The target was the bacterial flagellar protein FliJ.

Target sequence: MAGDLSVLIRLHKHELDEKQKELKELYDRMEQLEEKQQQLQEAMEREKRAVEESGDDVHFTYAGFRRKADLERAALAKDMQKLEEKIFKTRDEMLDIFGEMKRYDIAQELRLRLEADERRLAETKSLDEIALETFRRNAE

Starting binder sequence: SLEREIFKAVTKIAKESEDGFEVIAFALLFLEAADKKDYVESSFEYTDLDGKEKRLTVTIDKKENKASVVVD

Here is the predicted structure of the unmutated complex.
């Protein structure tokens, strides 16, 4: 595990891709529910106006319509609330995964930098030993 | 919804970016801020697939029911 950060990064990228697709589907579904809610609201306003224009003869019909519409509106609101909670959870999960990927990228960059520094130190040390040997030989 | 429009637009931009996952992360952070406020505007700089630097500016104004996604 400690020796292969690139595999972990790839697994997280795949998980992010899957979550992104899910989030898109959740947003599309929320749009569908919002359209249904708007249509229901328009239907309720249309029926209310029609009853007001037609007088008292349609009161029974409107009362039944309104009761059914109120129940449907409440059911839509509950479905939309559940969907919104799932959207927030999915967004939070994606941010957590992205945060993990950033930590792995930073750790890998630091590791590569340390390895490069150690190579440079080893090379400089070897050159110093050659120069010291050359100097010693020339003085003698 | 304004959130859906923003997410879809930024997702399209992410596909045209070398830093696609970072563009998506910006959008998610933007939407998190937008959950708490009626007006949010923020910018994110990225490099497109041709190597040109671009600037993405996202705005949401819930009181005006408007959102914008602009690339410079």
């Amino acid at each position: 595990m400690a020796g292969d950060l690139s595999v972990l990064i790839r697994l997280h990228k795949h998980e992010l891709d899957e979550k992104q697709k899910e989030l898109k589907e959740l947003y599309d579904r929320m749009e569908q529910l919002e359209e249904k809610q708007q249509q229901l609201q328009e239907a309720m306003e249309r029926e209310k106006r029609a009853v007001e224009e037609s007088g008292d003869d349609v009161h029974f019909t409107y009362a039944g319509f309104r009761r059914k519409a109120d129940l449907e509106r409440a059911a839509l609101a509950k479905d939309m609330q559940k969907l919104e909670e799932k959207i927030f959870k999915t967004r939070d999960e994606m941010l957590d995964i992205f945060g993990e990927m950033k930590r792995y990228d930073i750790a890998q960059e630091l590791r590569l930098r340390l390895e490069a520094d150690e190579r440079r130190l080893a090379e400089t040390k070897s050159l110093d030993e050659i120069a010291l040997e050359t100097f010693r030989r020339n003085a003698e | 919804s304004l959130e859906r429009e923003i997410f879809k637009a930024v997702t399209k931009i992410a596909k045209e970016s070398e830093d696609g996952f970072e563009v998506i992360a910006f959008a998610l952070l933007f939407l998190e801020a937008a959950d708490k406020k009626d007006y949010v505007e923020s910018s994110f700089e990225y490099t497109d697939l041709d190597g040109k630097e671009k600037r993405l500016t996202v705005t949401i104004d819930k009181k005006e029911n408007k959102a914008s996604v602009v690339v410079d």

All structures and binding outcomes described here were computed, not measured.

## Variant 1: F7I + A25V + L28F

In the starting binder, which was the first template, F7 lay against target L23, K24 and Y27, A25 against target F98, and L28 against target R91, M94 and L95. Predicted affinity fell, and the template was kept. No reliable bound arrangement emerged. Reshaping these hydrophobic side chains may have spoiled the fit, but none could be blamed individually.

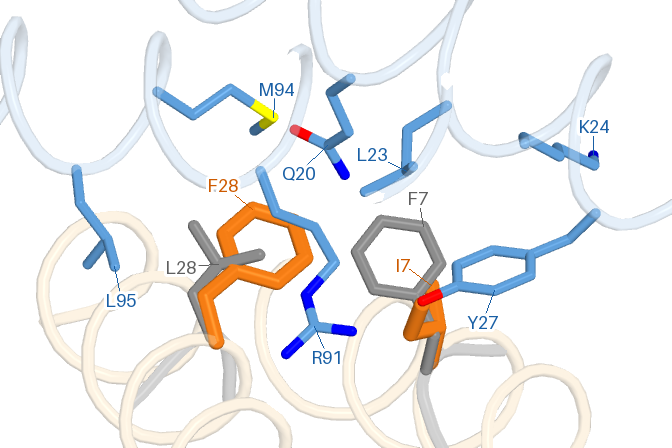
L28F and F7I overlaid on the template's pose near target L23, Y27, R91 and L95, with old side chains gray, new ones orange and target residues blue. Dashes in these pictures mark polar contacts in a single prediction; the text follows the consensus of the predictions, so the two can differ.

## Variant 2: S1E + F7E

Binder S1 made a backbone hydrogen bond to target E34, and F7 covered the patch around target L23 and Y27. The computed binding verdict was worse, so the template stayed. The variant could not be placed with confidence, perhaps because glutamate suited neither an acidic neighbor nor a largely nonpolar patch.

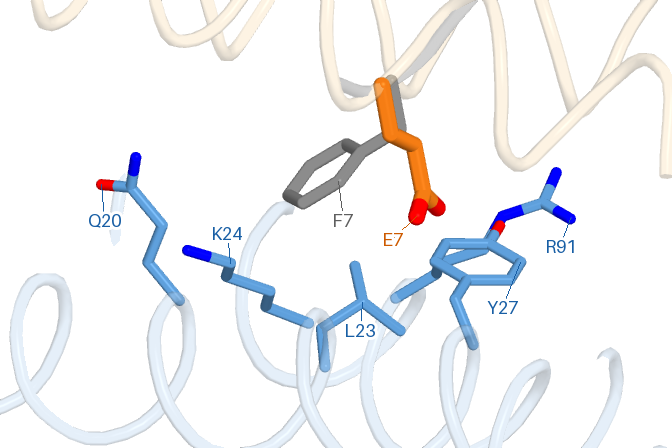
F7E overlaid on the template's pose near target L23, K24 and Y27.

## Variant 3: R4K + L28K

Binder R4 touched target Y27 and formed a salt bridge with target E31, while L28 met target R91, M94 and L95. With these lysines, the binder was expected to bind less tightly, and both were dropped. Its placement was uncertain. R4K preserved the charge, making L28K the likelier culprit, since it put a positive charge at a hydrophobic site beside an arginine.

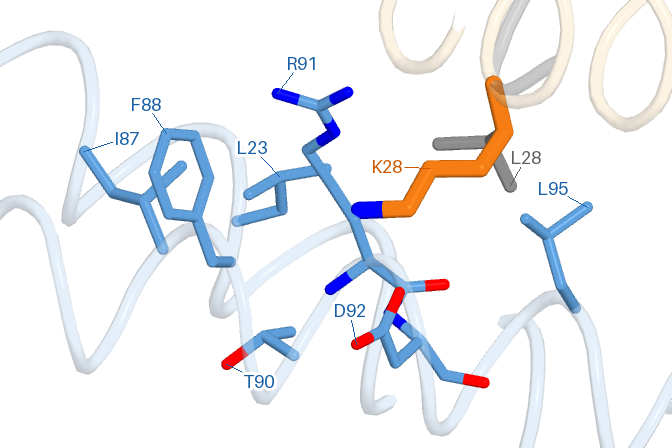
L28K overlaid on the template's pose near target R91 and L95.

## Variant 4: F21D + E32R

Binder F21 contacted target K13, L16, D17 and F98, and E32 sat near the like charge of target D92. The variant showed improved predicted binding and became the template. The binder repositioned, with D21 forming a salt bridge to target K13 and still touching F98, though close to the acidic D17. Binder R32 reached target L95, and binder L31 settled against target R91. The new charge pair, relief of the repulsion at position 32, or both could have helped.

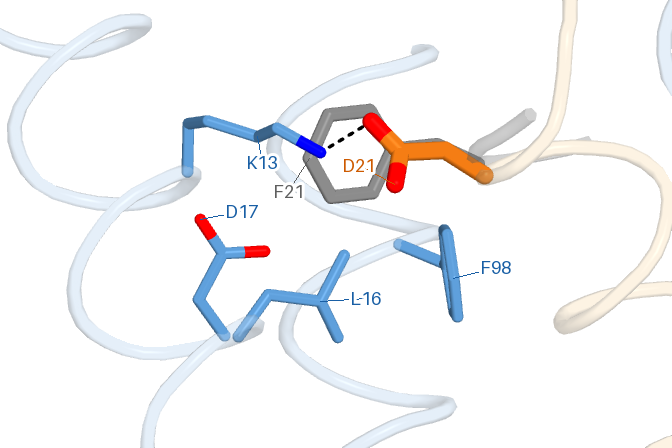
F21D beside target K13, L16, D17 and F98.

## Variant 5: F7R + S42Y

Binder F7 rested on target L23, K24 and Y27, whereas S42, on a strand, had no consistent partner. Modelled affinity dropped sharply, and the template was retained. No dependable complex was obtained. Exchanging the ring for a positive charge beside target K24 was a plausible cause, although the tyrosine may have contributed.

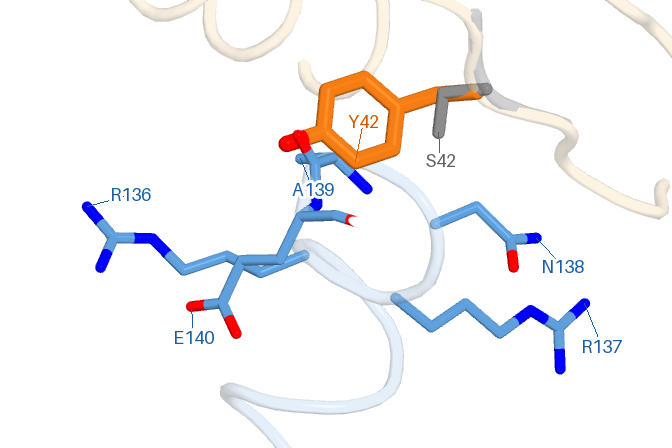
S42Y overlaid on the template's pose near target R136 through E140.

## Variant 6: K8R + A25M

In the template, binder K8 formed salt bridges with target D28 and E31, and A25 touched target F98. The predicted verdict was about steady, and neither substitution was adopted. Although the binder moved, R8 kept the same acidic partners and M25 still met F98, suggesting that the larger side chains added little.

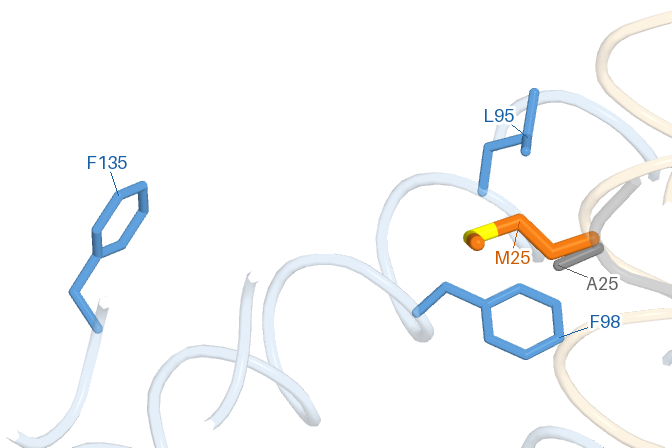
A25M near target L95, F98 and F135.

## Variant 7: E22D + L29F

Binder E22 had no persistent contact in this template, and L29 touched target L95 and F135. This variant was expected to bind more tightly and became the template. In an altered orientation, D22 paired with target K102, while F29 lay against target L95 and L110. The shorter acid may have held its charge in a better place, or the ring may have covered the leucines better.

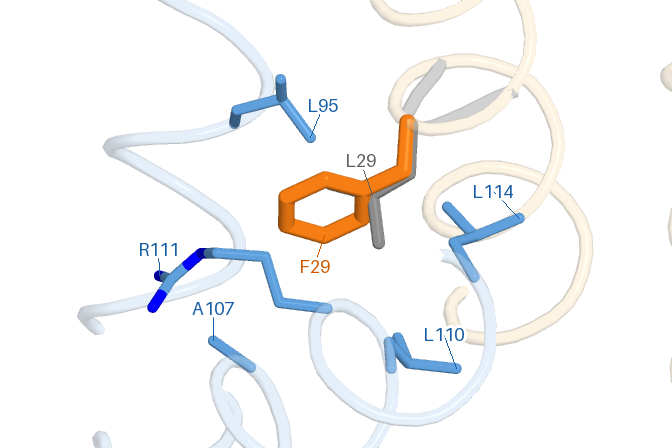
L29F near target L95, L110 and L114, with the old binder overlaid on the new pose.

## Variant 8: R4Y + A25G + F29Y

Binder R4 touched target Y27 and E31 and paired with target D28. Binder A25 met target F98, and F29 met target L95 and L110. The variant showed essentially unchanged predicted binding and was set aside.

Y4 kept the arginine's neighbors, now hydrogen bonding to D28. G25 only grazed target L95 and F98, while Y29 lay against both. Binder E3 gained a salt bridge to target R91 and D21 reached target M101, but binder D21, I24 and L28 lost F98. Gains and losses may have cancelled.

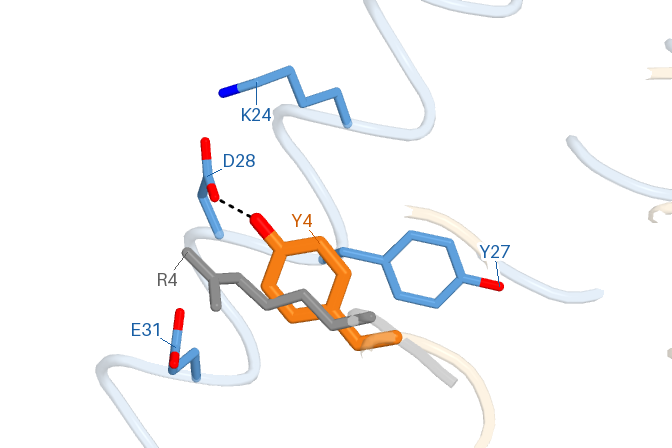
R4Y beside target K24, Y27, D28 and E31.

## Variant 9: D21E + S43I

Binder D21 paired with target K13 and touched F98, while S43 just brushed target D117. Computed affinity stayed about the same, as did the choice of template. E21 kept its partners and added target L16 and M101, but I43 made no lasting contact. Target F98 gained binder D22 and lost binder I24 and L28, so the longer acid seemed to redistribute packing without improving it.

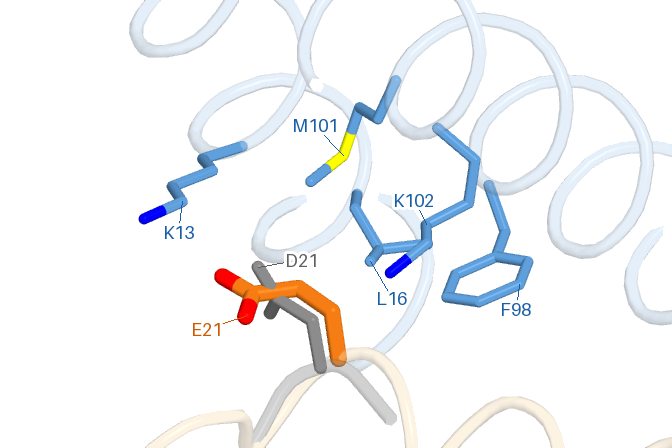
D21E among target K13, L16, F98, M101 and K102.

## Variant 10: R4G + K8G

Binder R4 lay against target Y27 and E31 with a salt bridge to D28, whereas K8 had no stable partner in this template. The modelled verdict improved, and the variant became the template. G4 only skimmed target Y27, and G8 made no regular contact. The contacts did not explain the gain, especially as glycine usually destabilizes helices, but the arginine's salt bridge appeared dispensable.

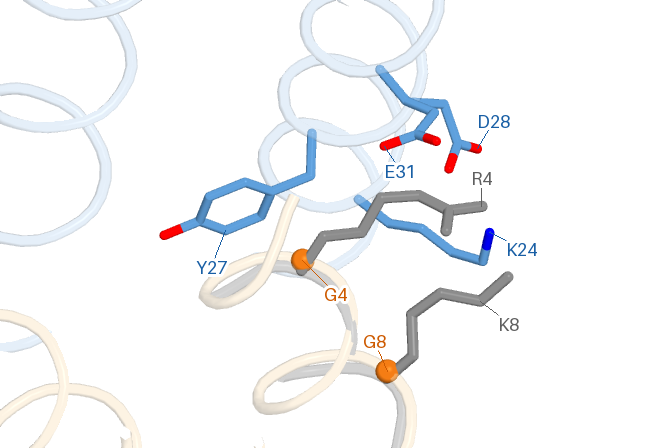
R4G and K8G near target K24, Y27, D28 and E31.

## Variant 11: F7L + L31Y + R32Y

Binder F7 contacted target Q20, L23, K24 and Y27, and L31 leaned on target R91. Binder R32 lightly touched target R91, D92 and L95. With these substitutions, the binder was expected to bind far less tightly, and the template stood. No convincing binding mode was found. Leucine may have been a poor stand-in for the flat ring, or the tyrosines may have crowded target R91.

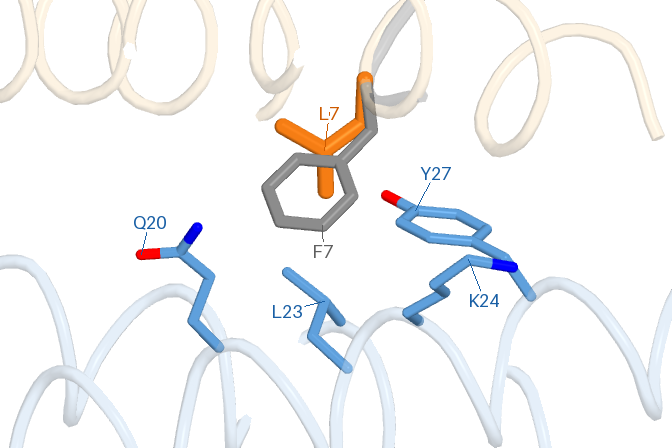
F7L overlaid on the template's pose near target Q20, L23, K24 and Y27.

## Variant 12: G8K + A25G

Binder G8 had no regular partner, and A25 touched target F98. The variant showed little change in predicted binding and was not carried forward. K8 formed salt bridges with target D28 and E31, and G25 scarcely reached target F98, which gained binder F29 and lost D21. The salt bridges may have been too exposed to water to add much.

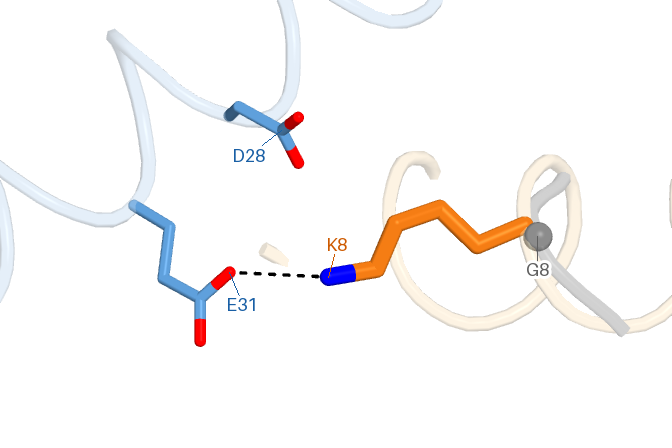
G8K beside target D28 and E31.

## Variant 13: S1Y + D21V

The backbone of binder S1 hydrogen bonded to target E31 and E34. Binder D21 paired with target K13 and touched L16 and F98, but lay near the acidic D17. Predicted affinity was roughly unchanged, leaving the template in place. Y1 kept the backbone bonds and added packing against target Y27, M30 and E34. V21 retained target L16 and F98, shedding both the attraction and the repulsion, which may have offset each other.

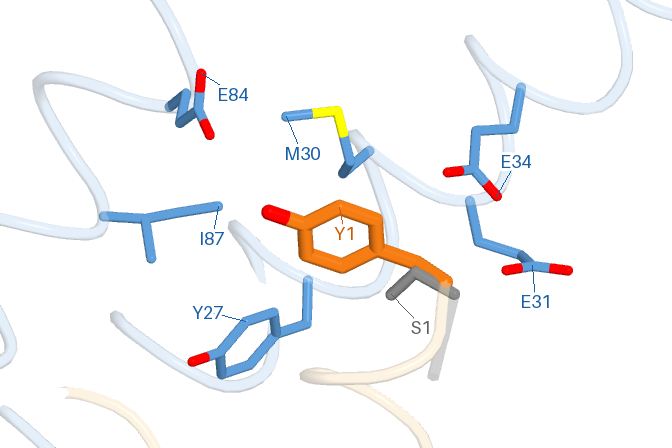
S1Y near target Y27, M30, E31 and E34.

## Variant 14: D21A + A25G + A27L

Binder D21 sat between the opposite charges of target K13 and D17, touching L16 and F98. Binder A25 also met F98, and A27 had no consistent target contact. The computed verdict improved, making this the new template.

A21 lay against target K13 and M101, G25 only grazed target F98, and L27 stayed clear of the interface. Elsewhere, binder T11 met target Q20, I24 met target L16, and F29 met target F98. Smaller side chains may have let neighboring residues settle closer. A25G had brought no net gain in earlier combinations, however, and no substitution could be credited alone.

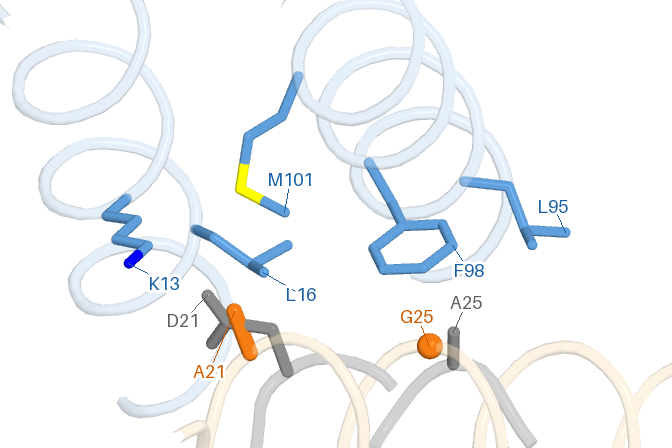
D21A and A25G near target K13, L16, L95, F98 and M101.

## Variant 15: G8K + E53K

Neither binder G8 nor the strand residue E53 engaged the target consistently. With both lysines, the binder was expected to bind about as tightly, and the template was kept. K8 again paired with target D28 and E31, while K53 found no partner, reinforcing the impression that this acidic patch offered little.

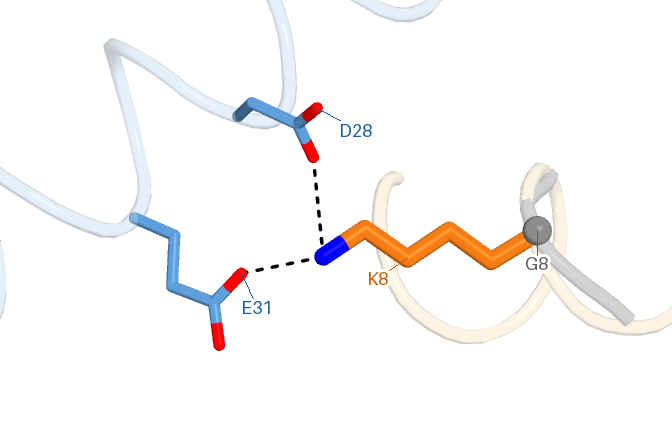
G8K beside target D28 and E31.

## Variant 16: K15D + E53K

Binder K15 and E53 both lacked regular target contacts. The variant showed practically unchanged predicted binding and was not adopted. Neither new residue engaged the target, which probably explained the tolerance of reversed charges, although binder A21 lost its contact with target K13.

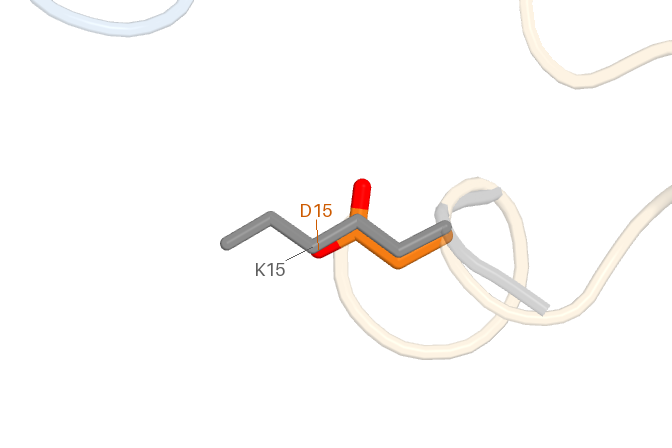
K15D, with no target residue close enough to be drawn.

## What the predictions favor

The best design was variant 14, which had a confidently modelled interface and far better predicted binding than the starting binder. It carried R4G + K8G + F21A + E22D + A25G + A27L + L29F + E32R.

Final binder sequence: SLEGEIFGAVTKIAKESEDGADVIGFLLFFLRAADKKDYVESSFEYTDLDGKEKRLTVTIDKKENKASVVVD

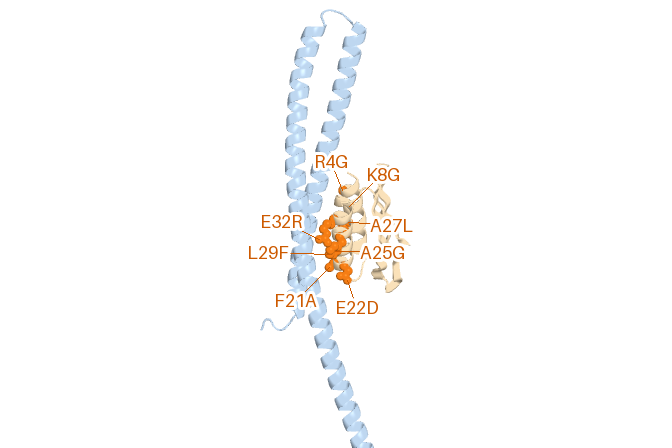
The final complex, with the target pale blue, the binder pale orange and side chains that differ from the start as orange spheres.

The predictions favored hydrophobic contact from two binder helices. In the first, F7 covered target Q20, L23, K24 and Y27. In the second, I24 met target L16 and Q20, L28 met target M94 and L95, F29 met target L95 and F98, and L31 met target R91. Around these, the acidic binder residues E3 and D35 paired with target R91, and D22 with target K102.

The best design had small residues at binder positions 4, 8, 21 and 25, though larger ones were tolerated. It also avoided an acid at position 32, near target D92. Added salt bridges to target D28 and E31 brought no predicted benefit, nor did charge reversals away from the interface.

Above all, the predictions favored keeping binder F7 and L28. Every variant that replaced either fared worse, although always with other substitutions alongside.